Target, a thymidylate kinase from Acetobacteraceae: MSVAGKSPGAFITFEGGEGAGKSTQLRAVAPRLEALGYEVVATREPGGSPGAEALRELLLFGKHDLSARAEIMTHFAARCDHVDQVIRPAMEAGKIVLCDRFFDSTMAYQGYGRGEGDPALIGMIRSLINLVDLKPDLTVLFEVGLDTGHRRITARAADLSGQDAPLDRYESADRAFHARLAAGFREIADAEPERFVRISSESEDAPAITDRVVNLLKTFLEKR

Starting design, a 63-residue minibinder: MARSKAERARALLEKAIRKLRRNGDYAAYADRTRQFQQATDDEELEALADSEDFDEFIWDVFQ

Co-folded model of the target and the binder:
């Protein structure tokens, strides 16, 4: 039986970088919430509405690299359509929206990662976030343990150390981006500690993480 | 002429690998990209294009 409906819906986002298992967890959590009586809409970005899917096609198959500003704006155009056509209507119907990535991903990847923390890009993204006119009620941030991620990268680099120098340059750039991304997510979460719950995946298996996330969401939804 | 499903899957995988290398994420996805690269003929690539694992991988990479 669904939760009886004087409550407005909730908008919950799942965020995180490499190897975090975020999408797998969202798929596992959704039916668990339904078993507790919630109506759940599982969705993801970029995409989630017909218009957003068309913009996702541009990002995937565009023949030219977009400028940083153009890429950011394309993500936000898709995001606005997704909010207007899918997320907000579901919330207004009293449903729980679980969304795989949202504007925190854009800040982390395009702002802190690719943009290297450029204040102009960060400020632009912040302004665009305000124009979306919808903020997640809760964000579950999945973090791969930095020590685990570092050991995997270091072991891989050691395996390749007997190779030619060009691979070393690419691997160094790859590690720098990954570090900025992880630091970016941490900085975003630290700025809004009441909105974020941080889940480390390095110390638990996937079912244990699912149980923990379900319990967090149940507690959050019951206290609303 | 529109790309076939196999051509789209090959193009997506190649672009995803390039993006992962450029963005510093390749090491974390190396086992998965190697697994996907085993699909080489059109039938295998069409199966890849239809798989949930590949779809989720592409969604994660093109953030």
């Amino acid at each position: 039986m669904s939760v009886a409906g004087k409550s407005p819906g909730a908008f919950i986002t799942f965020e995180g970088g490499e190897g975090a298992g975020k999408s797998t967890q969202l798929r596992a959590v959704a039916p668990r919430l339904e078993a507790l009586g919630y109506e759940v809409v599982a969705t993801r970005e970029p995409g989630g509405s017909p218009g957003a899917e068309a913009l996702r096609e541009l990002l995937l198959f565009g023949k030219h690299d977009l400028s940083a500003r153009a890429e950011i704006m394309t993500h936000f155009a898709a995001r606005c359509d997704h909010v207007d056509q899918v997320i907000r209507p579901a919330m207004e119907a009293g449903k729980i929206v679980l969304c795989d990535r949202f504007f925190d991903s854009t800040m982390a990847y395009q702002g802190y990662g690719r943009g290297e923390g450029d204040p102009a890009l960060i400020g632009m993204i912040r302004s665009l976030i305000n124009l979306v006119d919808l903020k997640p009620d809760l964000t579950v941030l999945f973090e791969v343990g930095l020590d685990t991620g570092h050991r995997r990268i270091t072991a891989r680099a050691a395996d390749l150390s007997g190779q030619d120098a060009p691979l070393d340059r690419y691997e160094s750039a790859d590690r720098a981006f990954h570090a900025r991304l992880a630091a970016g997510f941490r900085e975003i979460a630290d700025a809004e500690p009441e909105r974020f719950v941080r889940i480390s995946s390095e110390s638990e298996d996937a079912p244990a993480i699912t149980d923990r996330v379900v319990n967090l969401l149940k507690t959050f939804l019951e206290k609303r | 002429m529109a790309r076939s499903k196999a051509e789209r899957a090959r193009a997506l995988l190649e672009k995803a690998i390039r993006k992962l290398r450029r963005n510093g994420d390749y090491a974390a996805y190396a086992d998965r990209t190697r697994q996907f690269q085993q699909a080489t003929d059109d039938e295998e690539l069409e199966a890849l294009a239809d798989s949930e694992d590949f779809d989720e991988f592409i969604w994660d990479v093109f953030q």

The site on the target was largely helical and mixed charged residues (Glu18, Arg44, Arg56, Glu71, Arg114, Asp174) with hydrophobic ones (Leu60, Phe61, Phe177). All structures and outcomes were computed by a prediction model, and none was measured in the laboratory. Each mutant was compared with the parent, the best design up to that point.

## Mutant 1: R8L and R21Q

Both substitutions removed arginines from binder helix 1, whose contacts were unknown because the starting design had no reliable pose. Predicted binding was weaker, and the parent was kept. The mutant could not be placed with confidence either, so no contact explained the loss.

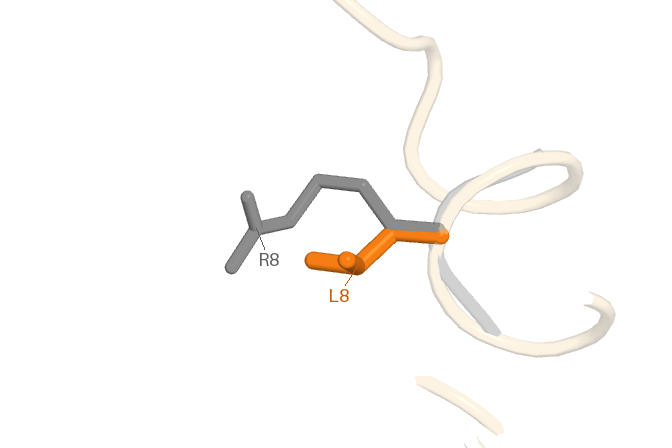
R8L, with the old binder laid onto the new pose and no target residue near enough to draw; close-ups show old side chains gray, new ones orange and target residues blue. These views use one predicted model apiece and draw its polar contacts as dashes; the text follows the consensus of the predictions, so the two can differ.

## Mutant 2: Q35K and W59Y

Gln35 in binder helix 2 and Trp59 in helix 4 likewise had no assignable partners. Predicted binding was essentially unchanged, and the pair was dropped. A pose did emerge: Tyr59 lay against target Arg44, Glu45, Pro46 and Arg56, hydrogen bonding to both arginines and the Pro46 backbone. Lys35 made no consistent contact.

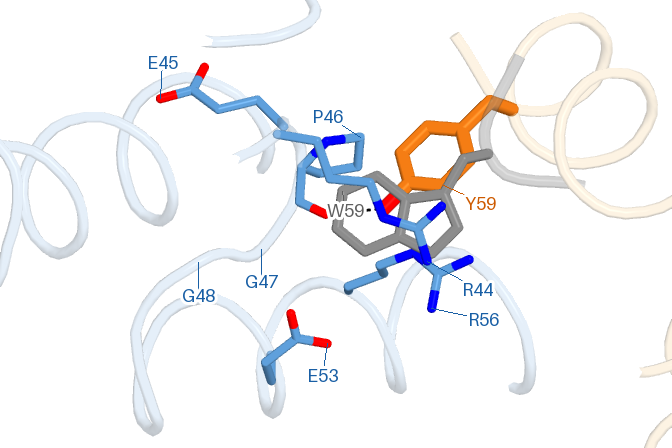
W59Y with target Arg44, Glu45, Pro46 and Arg56.

## Mutant 3: K15R and W59Y

Still in the unplaced starting design, W59Y was paired with a substitution at Lys15 in helix 1. The result was a predicted gain, and this mutant became the parent. Arg15 rested on target Phe61 and hydrogen bonded to the Gly62 backbone, while Tyr59 occupied the same patch as in mutant 2. The helices may have provided complementary anchors, although Arg15 was never tested alone.

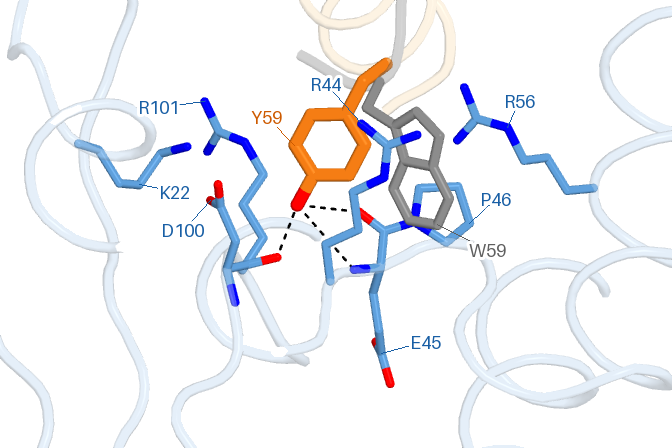
W59Y with target Arg44, Glu45, Pro46, Arg56 and Arg101.

## Mutant 4: R15E and R34A

Binder Arg15 had contacted target Phe61 and Gly62, while Arg34 in helix 2 had only grazed target Leu160. The pair was computed to be neutral and was not retained. Glu15 lost the hydrogen bond but still lay on Phe61, and Ala34 had no regular partner. Positive charge at position 15 thus appeared dispensable.

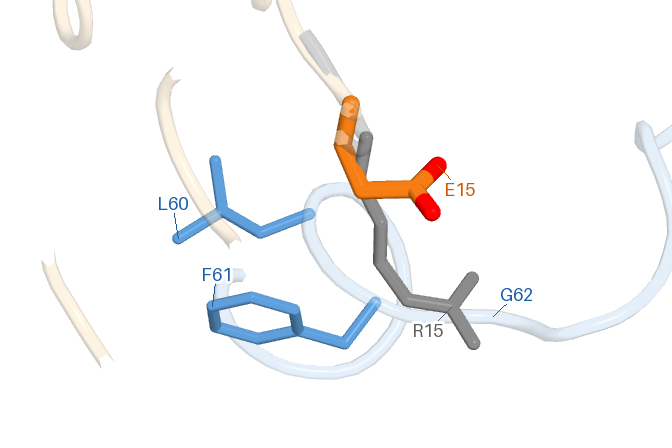
R15E with target Leu60, Phe61 and Gly62.

## Mutant 5: R15V and Y59N

These substitutions shortened binder Arg15, on target Phe61, and Tyr59, on the target patch around Pro46. The mutant was predicted to bind more weakly and was discarded. It had no dependable pose. The smaller side chains probably covered too little surface, but their separate effects were unresolved.

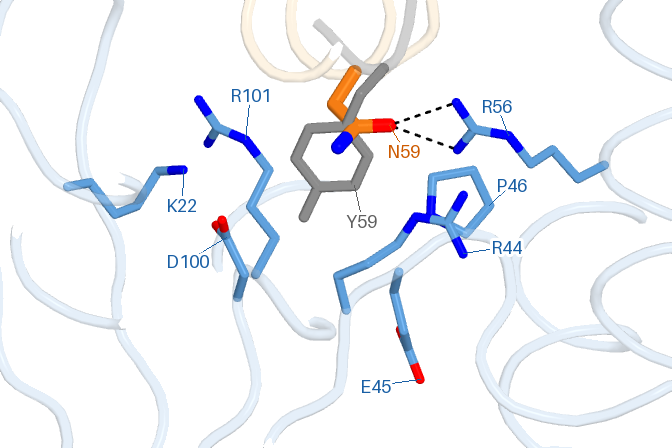
Y59N with target Arg44, Glu45, Pro46 and Arg56.

## Mutant 6: R22K and A30L

Arg22 in binder helix 1 had formed a salt bridge with target Asp65, and Ala30 in helix 2 had no stable contact. Predicted binding held level, so the parent stayed. Lys22 preserved the bridge, suggesting that either cation served, and Leu30 found no partner. New contacts elsewhere, with target Arg114, Asp174 and Phe177, brought no net benefit.

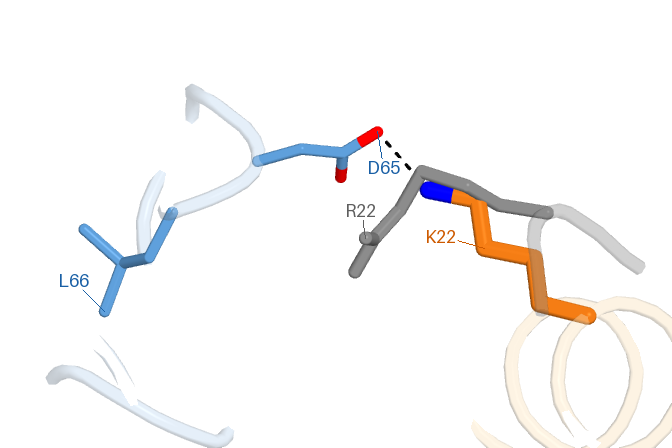
R22K with target Asp65 and Leu66.

## Mutant 7: Y29D and D55P

Tyr29 in binder helix 2 had brushed target Glu18, and Asp55 in helix 4 had formed a salt bridge with target Arg44. A large predicted loss followed, and the parent was kept. No reliable pose remained. Aspartate may have repelled Glu18, while proline removed the bridging charge and could have distorted the helix.

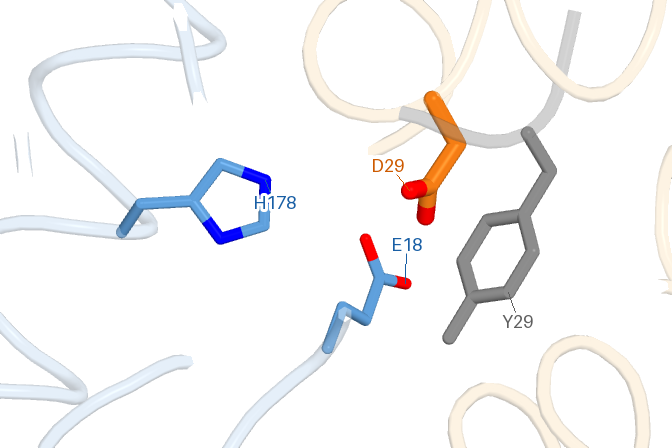
Y29D with target Glu18 and His178.

## Mutant 8: K19R and D25R

Binder Lys19 in helix 1 and Asp25 in helix 2 had formed salt bridges with target Glu71 and Arg114, respectively. Predicted binding was much stronger, making this the new parent. Arg19 kept the Glu71 bridge despite lying near the like-charged Arg114. Arg25 bridged to target Glu18 and lay against Phe177. Binder Gly24 also gained a backbone-to-backbone hydrogen bond with target Asp174, and binder Asp60 met Glu18. The longer side chains may have seated the binder better, but neither was isolated.

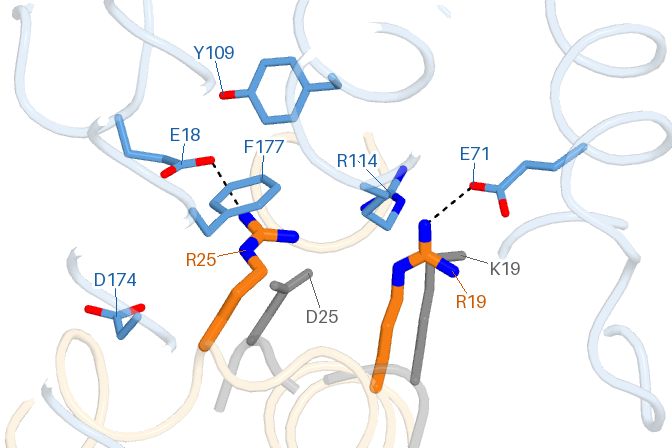
D25R and K19R with target Glu18, Glu71, Arg114, Asp174 and Phe177.

## Mutant 9: R25E and R32T

Binder Arg25 had engaged target Glu18 and Phe177, whereas Arg32 in the same helix had no lasting contact. The model found little difference, and the pair was set aside. Glu25 sat near the like-charged Glu18 but bridged to target Arg114 and stayed on Phe177; Thr32 remained unengaged. Binder Gly24 and Tyr59 lost their bonds to the target backbone. With both charges nearby, position 25 could apparently switch partners.

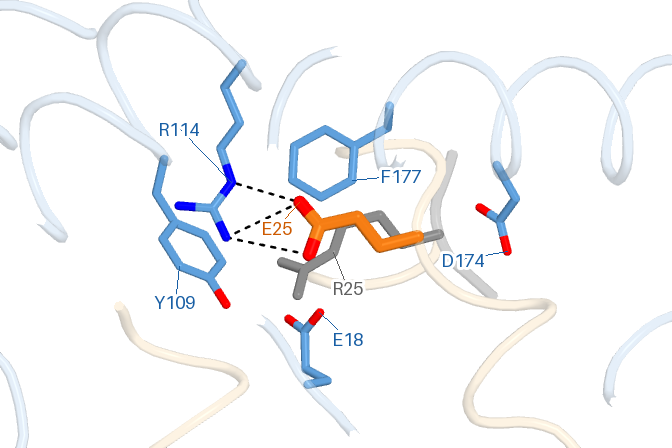
R25E with target Glu18, Arg114 and Phe177.

## Mutant 10: G24L and A28V

Gly24, in the binder loop before helix 2, had bonded to the backbone of target Asp174, and Ala28 had lightly touched target Asp174 and His178. The pair was computed to be unfavorable and was dropped. Leu24 met target Ala173 and Val28 met Ile153 and His178, but the backbone bond disappeared. Mutant 9 had tolerated that loss, so crowding or loop strain was a likelier cause.

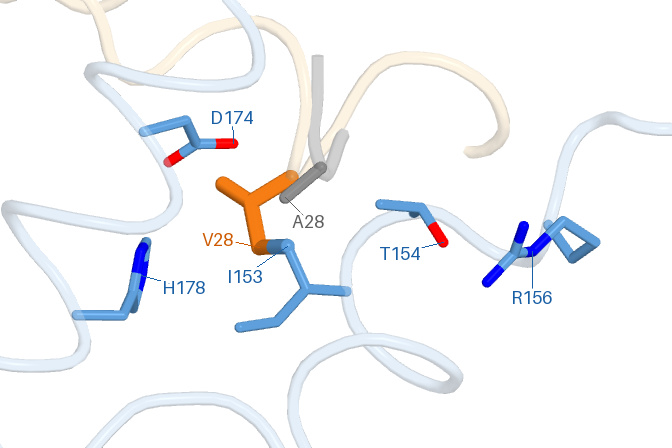
A28V with target Ile153, Asp174 and His178.

## Mutant 11: R25Y and R32Q

An aromatic ring replaced binder Arg25, the partner of target Glu18 and Phe177, and glutamine replaced the unengaged Arg32. Neither a gain nor a loss was predicted, and the parent stood. Tyr25 lay against target Arg114 and Phe177, Gln32 had no steady partner, and the Gly24 backbone bond was lost. Ring packing may have compensated for the missing salt bridge.

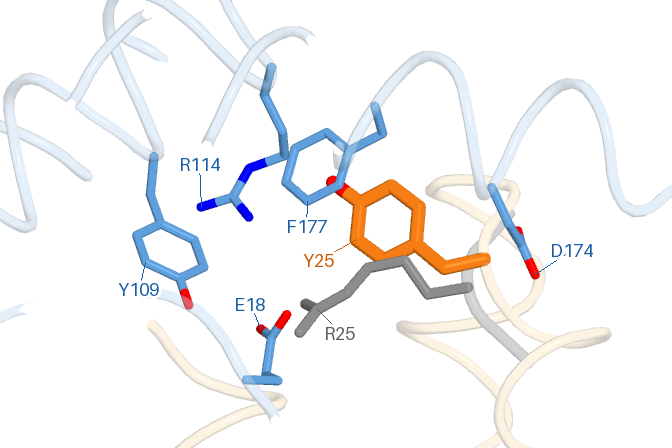
R25Y with target Glu18, Arg114 and Phe177.

## Mutant 12: A28S and Y29F

In binder helix 2, Ala28 had skimmed target Asp174 and His178, and Tyr29 had rested on target Glu18. This mutant was predicted to bind more tightly and became the parent. Ser28 hydrogen bonded to Asp174 through both side chain and backbone, Phe29 stayed on Glu18, and binder Ala27 gained contact with target Glu171. A small hydroxyl plausibly suited the acidic neighbor, though Y29F may also have contributed.

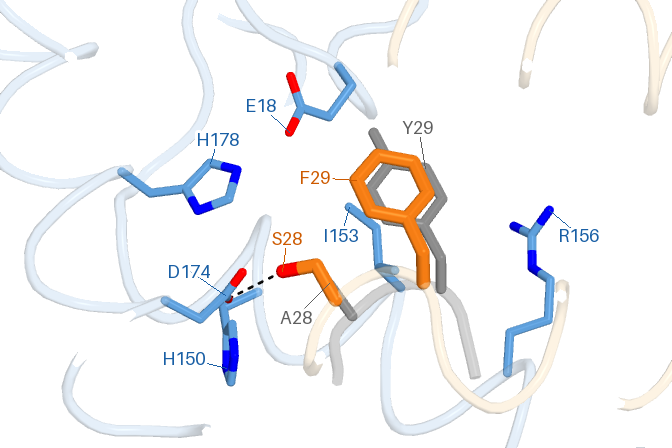
A28S and Y29F with target Glu18, Ile153, Asp174 and His178.

## Mutant 13: N23E and R25F

Asn23 in binder helix 1 had lain against target Arg114, and Arg25 had engaged target Glu18 and Phe177. By the model, the mutant was far less likely to bind, and it was discarded. Yet Glu23 bridged to Arg114, Phe25 contacted target Asp174 and Phe177, and binder Gln63 gained a hydrogen bond to Arg114. Losing the Glu18 bridge had been tolerated before, so the contacts did not explain the drop.

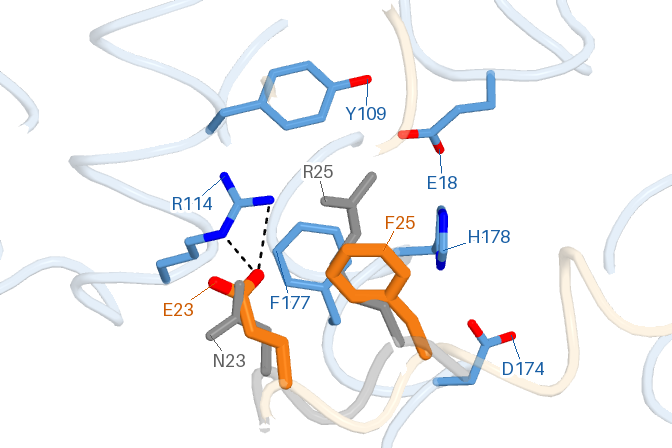
R25F and N23E with target Glu18, Arg114, Asp174 and Phe177.

## Mutant 14: R19K and Y59W

Both substitutions restored starting residues. Binder Arg19 had bridged to target Glu71, and Tyr59 had hydrogen bonded to target Arg44, Arg56 and the Pro46 backbone. The outcome was a predicted loss, leaving the parent in place. Lys19 kept the bridge, but Trp59 touched only target Arg44 and Glu45, bonding to the latter's backbone. Binder Asp60 lost its bridge to target Arg101, while binder Ala11 and Arg18 gained contacts with target Phe61 and Asp65. Tryptophan, bulkier and lacking the hydroxyl, was the likelier cause, but was not isolated.

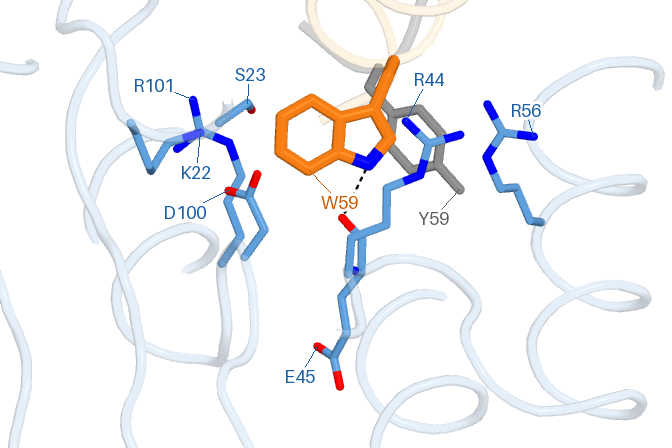
Y59W with target Arg44, Glu45, Arg56 and Arg101.

## Mutant 15: A11I and N23S

In binder helix 1, Ala11 had just reached target Phe61, and Asn23 had contacted target Arg114. Predicted binding stayed about the same, and neither substitution was kept. Ile11 packed against Phe61, Ser23 remained on Arg114, and binder Arg25 reached target His178. Extra hydrophobic bulk at Phe61 apparently added little.

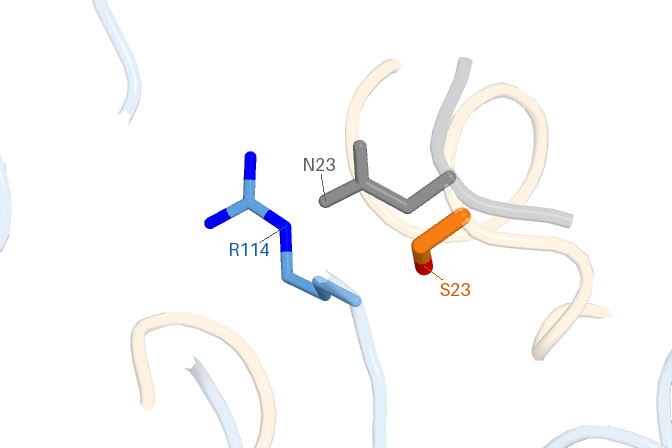
N23S with target Arg114.

## The final design and what the target favored

Mutant 12 was the best design, carrying K15R, K19R, D25R, A28S, Y29F and W59Y. It had a confidently modelled interface and far stronger predicted binding than the start.

Final sequence: MARSKAERARALLERAIRRLRRNGRYASFADRTRQFQQATDDEELEALADSEDFDEFIYDVFQ

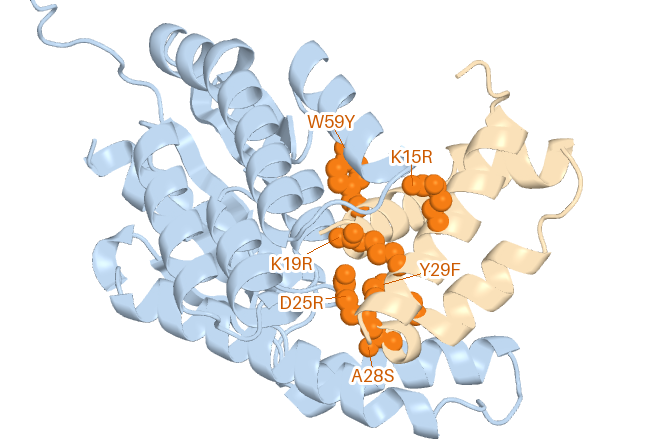
The whole final complex, with the target pale blue, the binder pale orange and side chains that differ from the start as orange spheres.

In helix 1, the predictions favored covering target Leu60 and Phe61 with binder Leu12 and a long side chain at position 15, either arginine or glutamate. Binder Arg19 and a cation at position 22 complemented target Glu71 and Asp65.

Around helix 2, they favored glycine at binder position 24, serine at 28 beside target Asp174, and an aromatic ring at 29 against target Glu18. Position 25 accepted arginine, glutamate or tyrosine, each reaching target Phe177.

In helix 4, they favored tyrosine at binder position 59, among target Arg44, Pro46 and Arg56, flanked by Asp55 and Asp60 bridging to target Arg44 and Arg101.

The changes to avoid, all judged in pairs, were hydrophobic bulk at binder positions 24 and 28, short side chains at 15 and 59, and reversion to Lys19 and Trp59. The largest predicted losses came from Y29D with D55P and from N23E with R25F.